# Design review: an antibody Fv against a Xanthomonas acetyltransferase

The target was an acetyltransferase from Xanthomonas campestris pv. translucens, possibly a single domain of it.

Target sequence: MVGAGAIIGAHCDIAYNAWIGTAAVLEHGAKIGASAWIDAGVFVGAQAVIGSHATLGRRVDIAAGVRVGKRCTVDVRGCYRSDIAVGTHHLATLRTPVVIIDG

Starting Fv, numbered sequentially along each chain: VH: EVQLQQSGADLVKPGASVKLSCTASGFSLTNLIIHWVKQRPEQGLEWIGRIQPMIGRIKYDPKFQGKATITTDTSSNTAYLQLSSLTSEDTAVYYCASYTVKNNPITTYWGQGTSVTVSS VL: DIQMTQSPASLSASVGETVTITCRASGNLYNVLAWYQQKQGKSPQLLVYSASNLADGVPSRFSGSGSGTQYSLKINSLQPEDFGSYYCQHYSYRSWTFGGGTKLEIK

This is the structural model for those sequences.
């Protein structure tokens, strides 16, 4: 599923049942895991890897080369420059750790 | 095939503003990211900024923050670059540009450039 | 943001010579790097994309190489039409960065 205005760079790999939201941008070589949810306006940097069943909230920015683990929920808008461990939940109303590196 | 057609040359006075246009044909502007590039006489290429028209997402190089304003009109498939408070440093050719990935390889699109001359 | 240093700034060479232009970046580009040729009065024209892929219609005497933070453009057996300006570019959808340019002149 690819939303209107989404931009997909060269050599991206998008696995089955992945959702690519409106105006999301996948840079060169980005890999999107099965059933991952990439919400509207997300940037996925060059060669970044989004794990299966991960959810990236609106306008989340994943830096180049970053790996987001399976089943993560990243709901806090920001630029993420470090890998995100499997099963991590970053929700605006939760007190889970948030890895935000300035962009 | 996508083509980017730019507005014609401008001669303007210091302190004025100018608004340059870049009209896409062969592709909807909402499927592109439009970049603007400045080139002063005998100088290199300087990135000004870009817009993602689908959602109005804009980024400027810090050097052009406050000088440049990038907008779009999706109904006319046109992007705009407005330059304010013009000085002799703004005398340059201005390009709009984009690229897309179609069946690999990457395809780049550059407008023909618009010459802006600032003189008293 | 990524900064790019291109060298040399100018280069004089004779037809038939081989020249190399380099571009260094402040961070890993993941091969998202292009080379352009610009003739006086014209828009830049793509020579190389993804660090090493020749654009359609570009003669095989042009080649790009490199990875990470260091990239090069090589022109074998220079022809009269190869003189002009050359630029490296990081072409992210996020932002663009150009090298300072190399003016290639007839010796």
């Amino acid at each position: 599923m690819v939303g209107a205005g989404a931009i997909i760079g060269a050599h991206c790999d998008i696995a089955y049942n992945a959702w690519i939201g409106t105006a999301a941008v996948l840079e060169h070589g980005a890999k999107i895991g099965a059933s991952a949810w990439i919400d509207a306006g997300v940037f996925v940097g060059a060669q970044a890897v989004i794990g299966s069943h991960a959810t990236l909230g609106r306008r989340v920015d994943i830096a180049a080369g970053v790996r987001v683990g399976k089943r993560c929920t990243v709901d806090v808008r920001g630029c993420y420059r470090s890998d995100i461990a499997v099963g991590t939940h970053h929700l605006a109303t939760l007190r889970t750790p948030v890895v935000i590196i300035d962009g | 095939e996508v083509q980017l057609q730019q507005s014609g040359a401008d001669l303007v006075k210091p302190g004025a503003s100018v608004k340059l246009s870049c009209t896409a044909s062969g592709f909807s502007l909402t499927n592109l990211i439009i970049h603007w590039v400045k080139q002063r006489p005998e100088q290199g290429l300087e990135w000004i900024g870009r817009i993602q028209p689908m959602i109005g997402r804009i980024k400027y190089d810090p050097k052009f923050q406050g000088k440049a304003t990038i907008t779009t009109d999706t109904s006319s498939n046109t992007a705009y670059l407005q330059l304010s408070s013009l000085t002799s440093e703004d005398t340059a050719v201005y390009y709009c540009a984009s690229y897309t990935v179609k069946n690999n390889p990457i395809t780049t699109y550059w407008g023909q450039g618009t010459s802006v001359t600032v003189s008293s | 943001d990524i900064q790019m240093t291109q060298s040399p700034a100018s280069l004089s060479a004779s037809v038939g010579e081989t020249v190399t232009i380099t571009c260094r970046a402040s961070g890993n580009l993941y091969n998202v790097l292009a080379w352009y040729q610009q003739k006086q009065g014209k828009s830049p024209q793509l020579l190389v994309y993804s660090a090493s892929n020749l654009a359609d219609g570009v003669p095989s005497r042009f080649s790009g190489s490199g990875s990470g933070t260091q990239y090069s453009l090589k022109i074998n057996s220079l022809q009269p039409e190869d003189f002009g300006s050359y630029y490296c570019q990081h072409y992210s959808y996020r932002s663009w960065t150009f090298g300072g340019g190399t003016k290639l002149e007839i010796k």

All structures and effects described here were computed, and none was measured by experiment.

## 1. Light Tyr93Phe

The light Tyr93Phe change boosted predicted affinity, and this variant became the current lead. In CDR-L3, the tyrosine had rested against target Ile7, Val25 and Glu27, with a backbone hydrogen bond to Glu27. Phenylalanine kept all of this and also reached target Gly9 and His28, while heavy Tyr99 gained packing and a hydrogen bond with that histidine. An aromatic ring seemed to suit this partly hydrophobic patch without needing a hydroxyl.

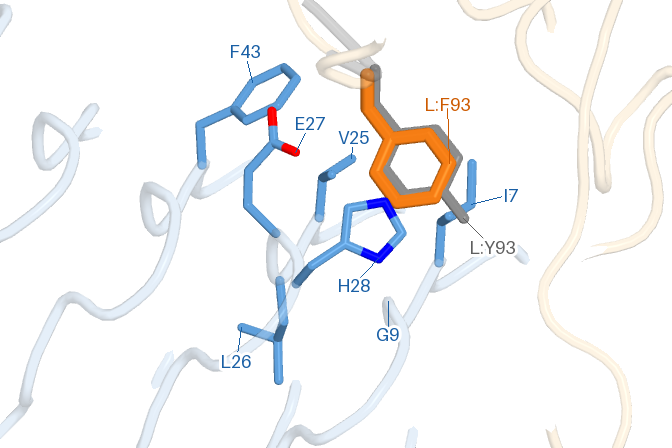
Light Tyr93Phe, with the old side chain in gray, the new in orange, and target residues including Ile7, Val25 and His28 in blue. Throughout, dashed lines are the polar contacts of just the one model drawn; only those that persist from model to model count as bonds in the text.

## 2. Heavy Pro105Lys

The effect of heavy Pro105Lys on modelled binding was positive, and the change was carried forward. Neither residue at this CDR-H3 position touched the target consistently, although heavy Gln52 gained contact with target Ile7. Removing proline may have relaxed the loop, but the contacts did not clearly explain the gain.

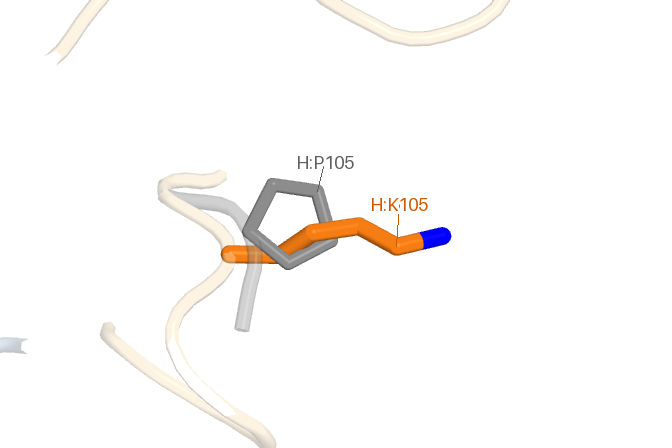
Heavy Pro105Lys, with no target residue near enough to draw.

## 3. Light Tyr91His

Light Tyr91His was predicted to come out ahead of the current lead, and it was kept. Both rings at this CDR-L3 position lay against target His28. Two hydrogen bonds disappeared, from heavy Asn104 to target His11 and from the light Arg94 backbone to target Glu27, so the contacts left the improvement unexplained.

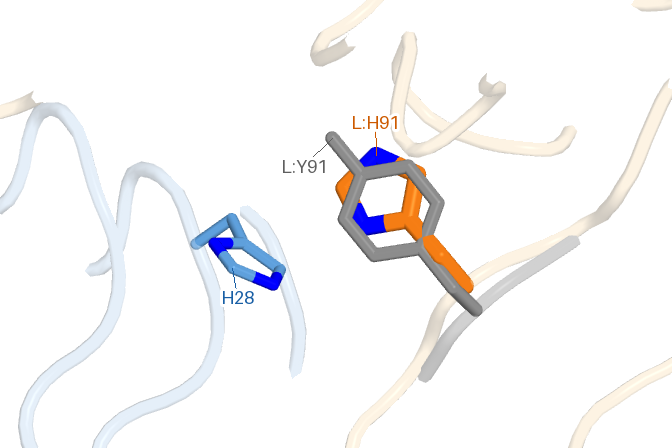
Light Tyr91His beside target His28.

## 4. Heavy Gln52Phe

Heavy Gln52Phe was worth a look because it impaired predicted binding; it was not kept. The CDR-H2 glutamine had touched target Ile7 and hydrogen-bonded to the target Ala23 backbone. Phenylalanine, whose side chain cannot make that bond, met target Val25 instead.

Heavy Met54 also lost target Gly5 and Ala23, and heavy Arg57 lost its bond to target Ala23. The bulky ring probably unsettled the loop, outweighing a new contact between heavy Arg50 and target Gly103.

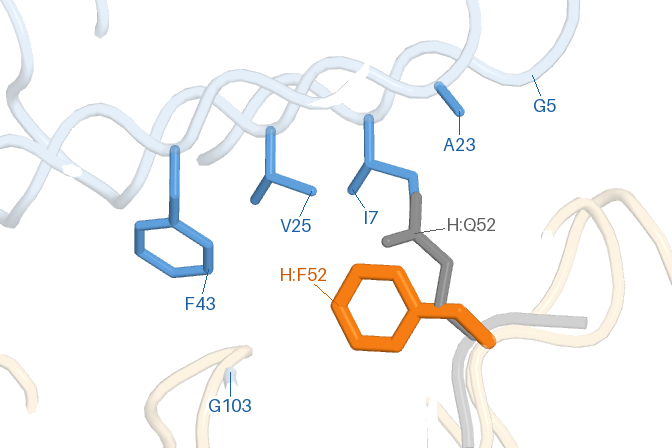
Heavy Gln52Phe with target Ile7, Ala23 and Val25.

## 5. Light Arg94Ser

The light Arg94Ser change compromised predicted affinity and was set aside. The CDR-L3 arginine had lain against target Phe43, formed a salt bridge with target Asp61 and hydrogen-bonded to the target Ile62 backbone. Serine retained only the Phe43 contact, presumably being too short, as well as uncharged, to do the rest. Light Phe93 also lost target Phe43, and heavy Arg57 lost its bond to target Ala23.

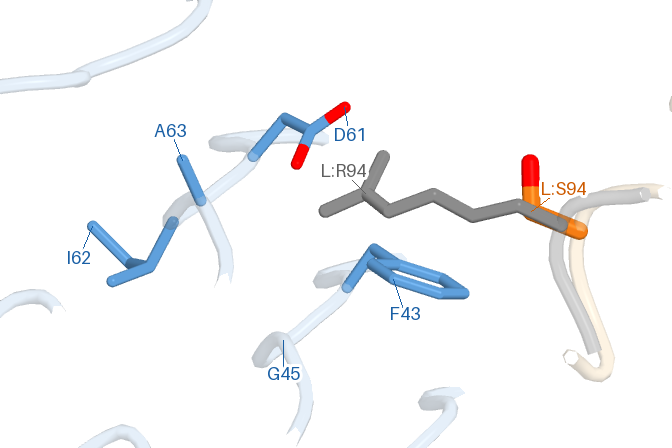
Light Arg94Ser with target Phe43, Asp61 and Ile62.

## 6. Light Phe93Tyr

The effect of light Phe93Tyr on computed binding was neutral, so phenylalanine stayed. With heavy Lys105 and light His91 now present, the restored tyrosine made the same contacts as phenylalanine, including target Gly9, His28 and Phe43. The earlier advantage of removing the hydroxyl therefore appeared to depend on the surrounding sequence.

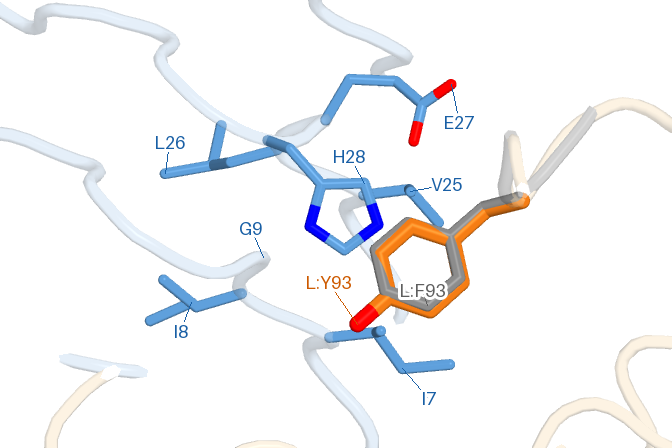
Light Phe93Tyr with target Ile7, Gly9, Val25 and His28.

## 7. Heavy Arg57Ile

Heavy Arg57Ile was predicted to finish about level with the current lead and was not adopted. The CDR-H2 arginine had hydrogen-bonded to the backbone of target Ala23 and Gly41, whereas isoleucine leaned on target Arg59. Those bonds apparently added little overall, perhaps because water could replace them.

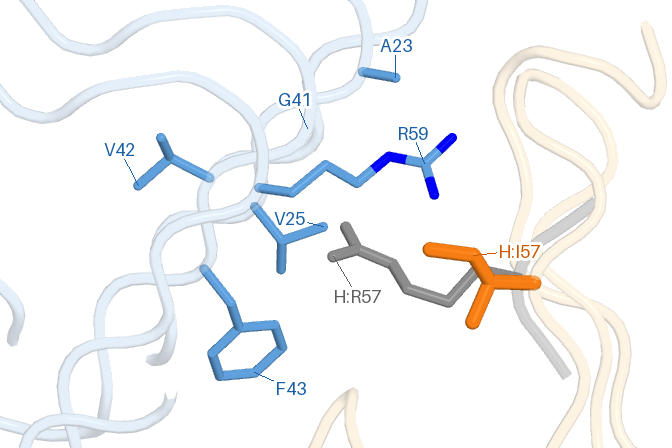
Heavy Arg57Ile with target Ala23, Gly41 and Arg59.

## 8. Light Arg94Leu

Light Arg94Leu was informative because it weakened modelled binding, and arginine was retained. Leucine preserved contact with target Phe43 but lost the polar links to target Asp61 and Ile62, and the same neighbouring contacts vanished as with serine. Heavy Arg57 took up a salt bridge with target Asp61, and heavy Ile106 reached target His28, but these gains evidently fell short of replacing the arginine.

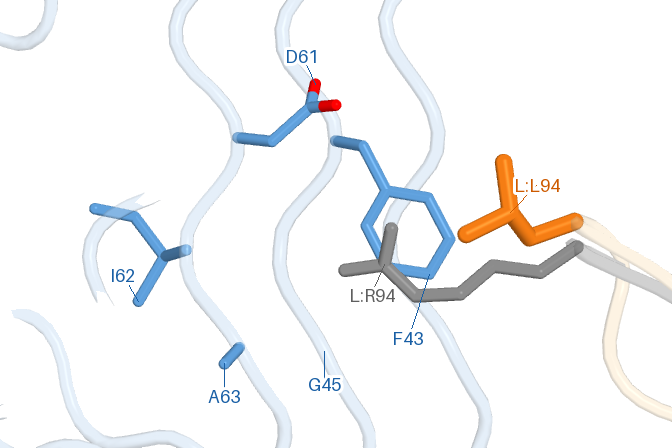
Light Arg94Leu near target Phe43, Asp61 and Ile62.

## 9. Light Val32His

The light Val32His change lowered predicted affinity and was dropped. In CDR-L1, valine had touched only target His28, while histidine also reached target Glu27 and Ala46. The hydrogen bonds lost in variant 3 returned, yet heavy Tyr99 and light His91 both lost hold of target His28. The larger side chain probably disturbed the arrangement around that residue.

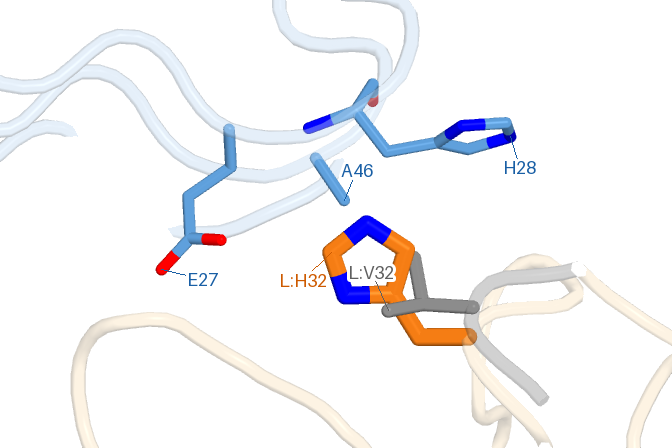
Light Val32His with target Glu27, His28 and Ala46.

## 10. Heavy Tyr99Arg

The effect of heavy Tyr99Arg on predicted binding was negative, and the current lead stood. The CDR-H3 tyrosine had offered target His28 both packing and a hydrogen bond, whereas arginine found no lasting partner on the target. That loss seemed to outweigh several gains: heavy Arg57 met target Phe43, heavy Ile106 met target Ala10, and light Arg94 formed a salt bridge with target Glu27.

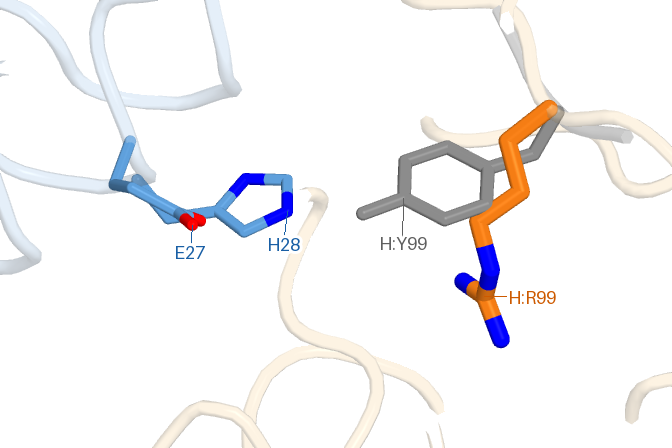
Heavy Tyr99Arg with target Glu27 and His28.

## 11. Light Arg94Tyr

Light Arg94Tyr was predicted to fall behind the current lead and was not kept. Tyrosine held only target Phe43, repeating the losses seen with serine and leucine, although heavy Arg57 again paired with target Asp61. With small, aliphatic and aromatic replacements all faring worse, arginine's reach and charge looked important here.

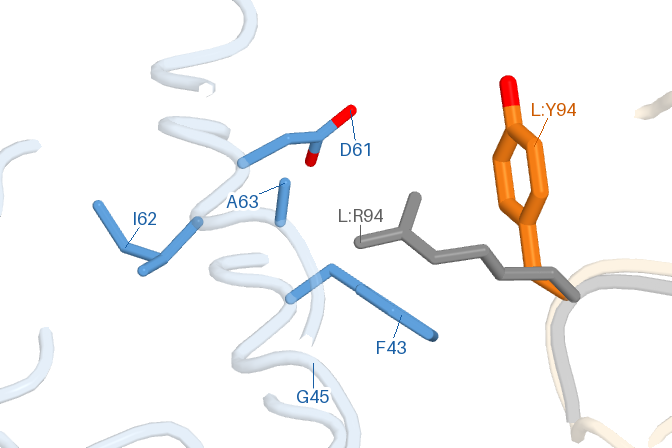
Light Arg94Tyr beside target Phe43, Asp61 and Ile62.

## 12. Light Ser50Lys

Light Ser50Lys was of interest because it hardly moved predicted binding; serine stayed. Both residues at this CDR-L2 position hydrogen-bonded to target His11, and lysine added packing against target His11 and His28. The cost of confining a flexible, charged side chain may have cancelled that benefit.

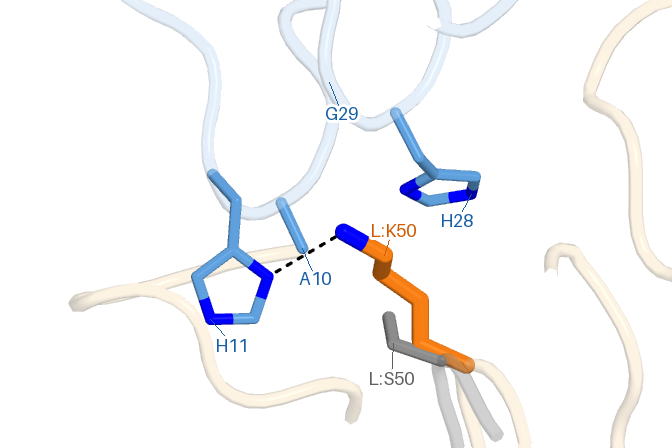
Light Ser50Lys with target His11 and His28.

## 13. Light Phe93Lys

The light Phe93Lys change severely compromised predicted affinity and was discarded. Lysine kept target Ile7 and Val25 and the backbone hydrogen bond to target Glu27, but lost the ring's packing against target Gly9, Glu27, His28 and Phe43. Heavy Tyr99 and light His91 also released target His28, while the heavy Ile55 backbone gained a bond to target Arg59. A slender, charged chain was probably a poor substitute for a broad ring on this patch.

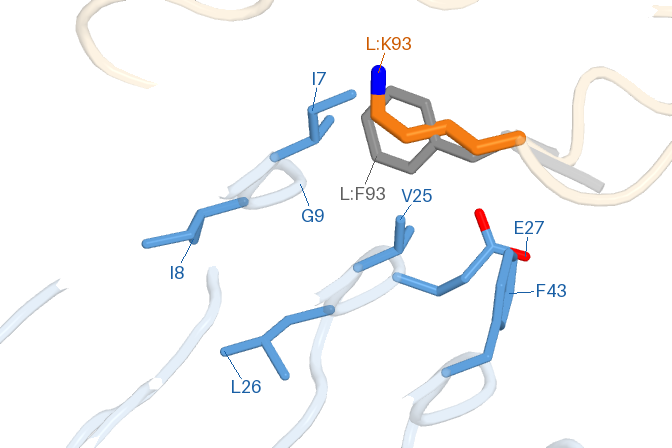
Light Phe93Lys with target Ile7, Val25, Glu27 and Phe43.

## 14. Light Val32Arg

The effect of light Val32Arg on modelled binding was strongly negative, so valine remained. Arginine touched target His28 and Ala46 and formed a salt bridge with target Glu27, and the bonds lost in variant 3 reappeared. However, light His91 lost target His28, and light Tyr30 lost its backbone bond to target Gln47. As with histidine, crowding was a plausible cause, though the contacts did not fully explain so large a drop.

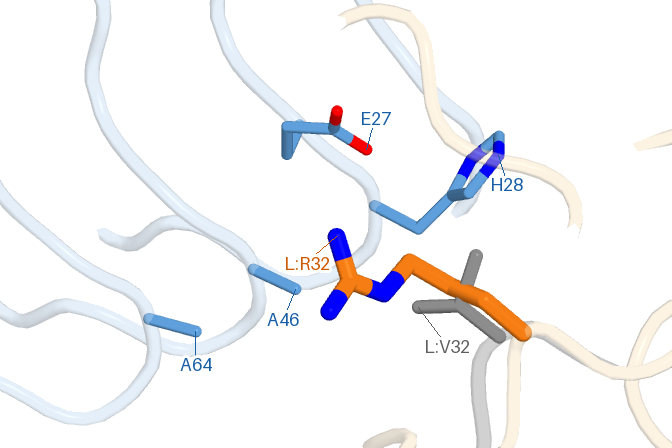
Light Val32Arg near target Glu27, His28 and Ala46.

## 15. Heavy Arg57Thr

Heavy Arg57Thr was predicted to roughly match the current lead and was not carried forward. Threonine gave up the bonds to the target Ala23 and Gly41 backbone and only grazed target Arg59. Like isoleucine, it suggested that this position was tolerant.

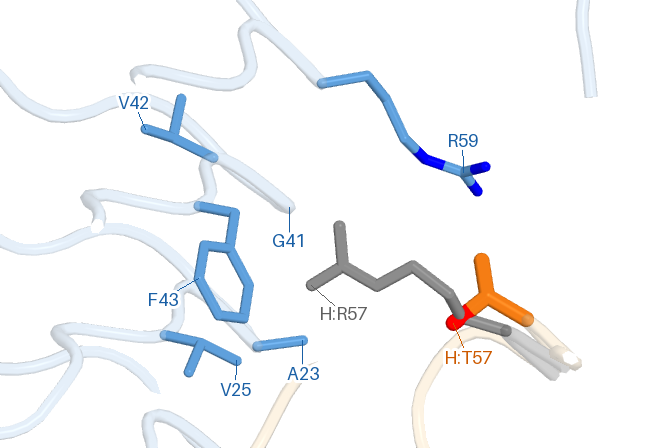
Heavy Arg57Thr near target Ala23, Gly41 and Arg59.

## 16. Light Tyr30Trp

Light Tyr30Trp was worth noting because it left computed binding about the same; tyrosine was retained. Both CDR-L1 residues covered target Ala46, Gln47, Ala64 and Gly65 and made a backbone hydrogen bond to Gln47. The larger ring found no new partners, which probably explained the tie.

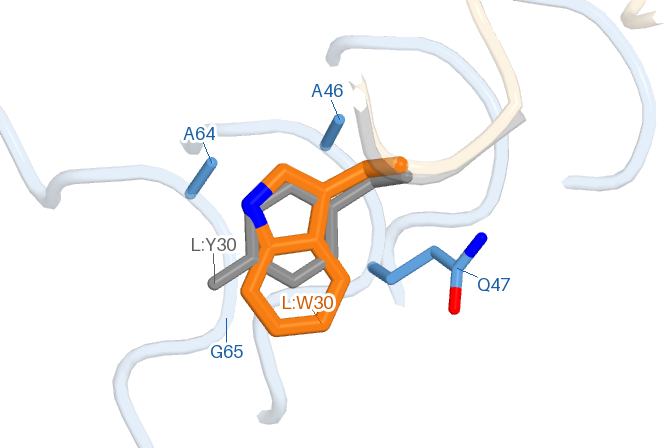
Light Tyr30Trp with target Ala46, Gln47, Ala64 and Gly65.

## The resulting design and what the predictions favored

The best design combined light Tyr93Phe, heavy Pro105Lys and light Tyr91His. It was predicted to bind far better than the starting Fv, with moderate confidence in the modelled interface.

Final sequence: VH: EVQLQQSGADLVKPGASVKLSCTASGFSLTNLIIHWVKQRPEQGLEWIGRIQPMIGRIKYDPKFQGKATITTDTSSNTAYLQLSSLTSEDTAVYYCASYTVKNNKITTYWGQGTSVTVSS VL: DIQMTQSPASLSASVGETVTITCRASGNLYNVLAWYQQKQGKSPQLLVYSASNLADGVPSRFSGSGSGTQYSLKINSLQPEDFGSYYCQHHSFRSWTFGGGTKLEIK

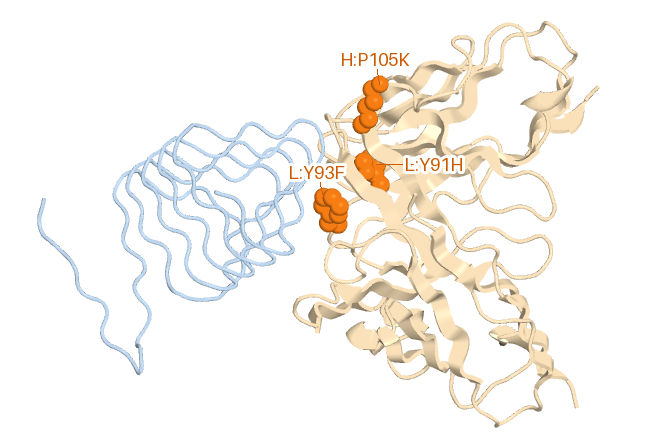
The final complex, with the target in pale blue, the Fv in pale orange and the changed side chains as orange spheres.

The predictions favored an aromatic ring at light 93, over target Ile7 and Val25, and arginine at light 94, reaching target Asp61 and the Ile62 backbone. Around target His28 they preferred heavy Tyr99, light His91 and a compact light Val32. They also favored heavy Gln52, which bonded to the target Ala23 backbone, and lysine over proline at heavy 105 for unclear reasons. Heavy 57, light 30 and light 50 tolerated the replacements tried without improving.

The changes to avoid, by these predictions, were lysine at light 93, bulky residues at light 32, phenylalanine at heavy 52, arginine at heavy 99 and removal of light Arg94. New contacts, even salt bridges, did not pay when the packing around target His28 was disturbed.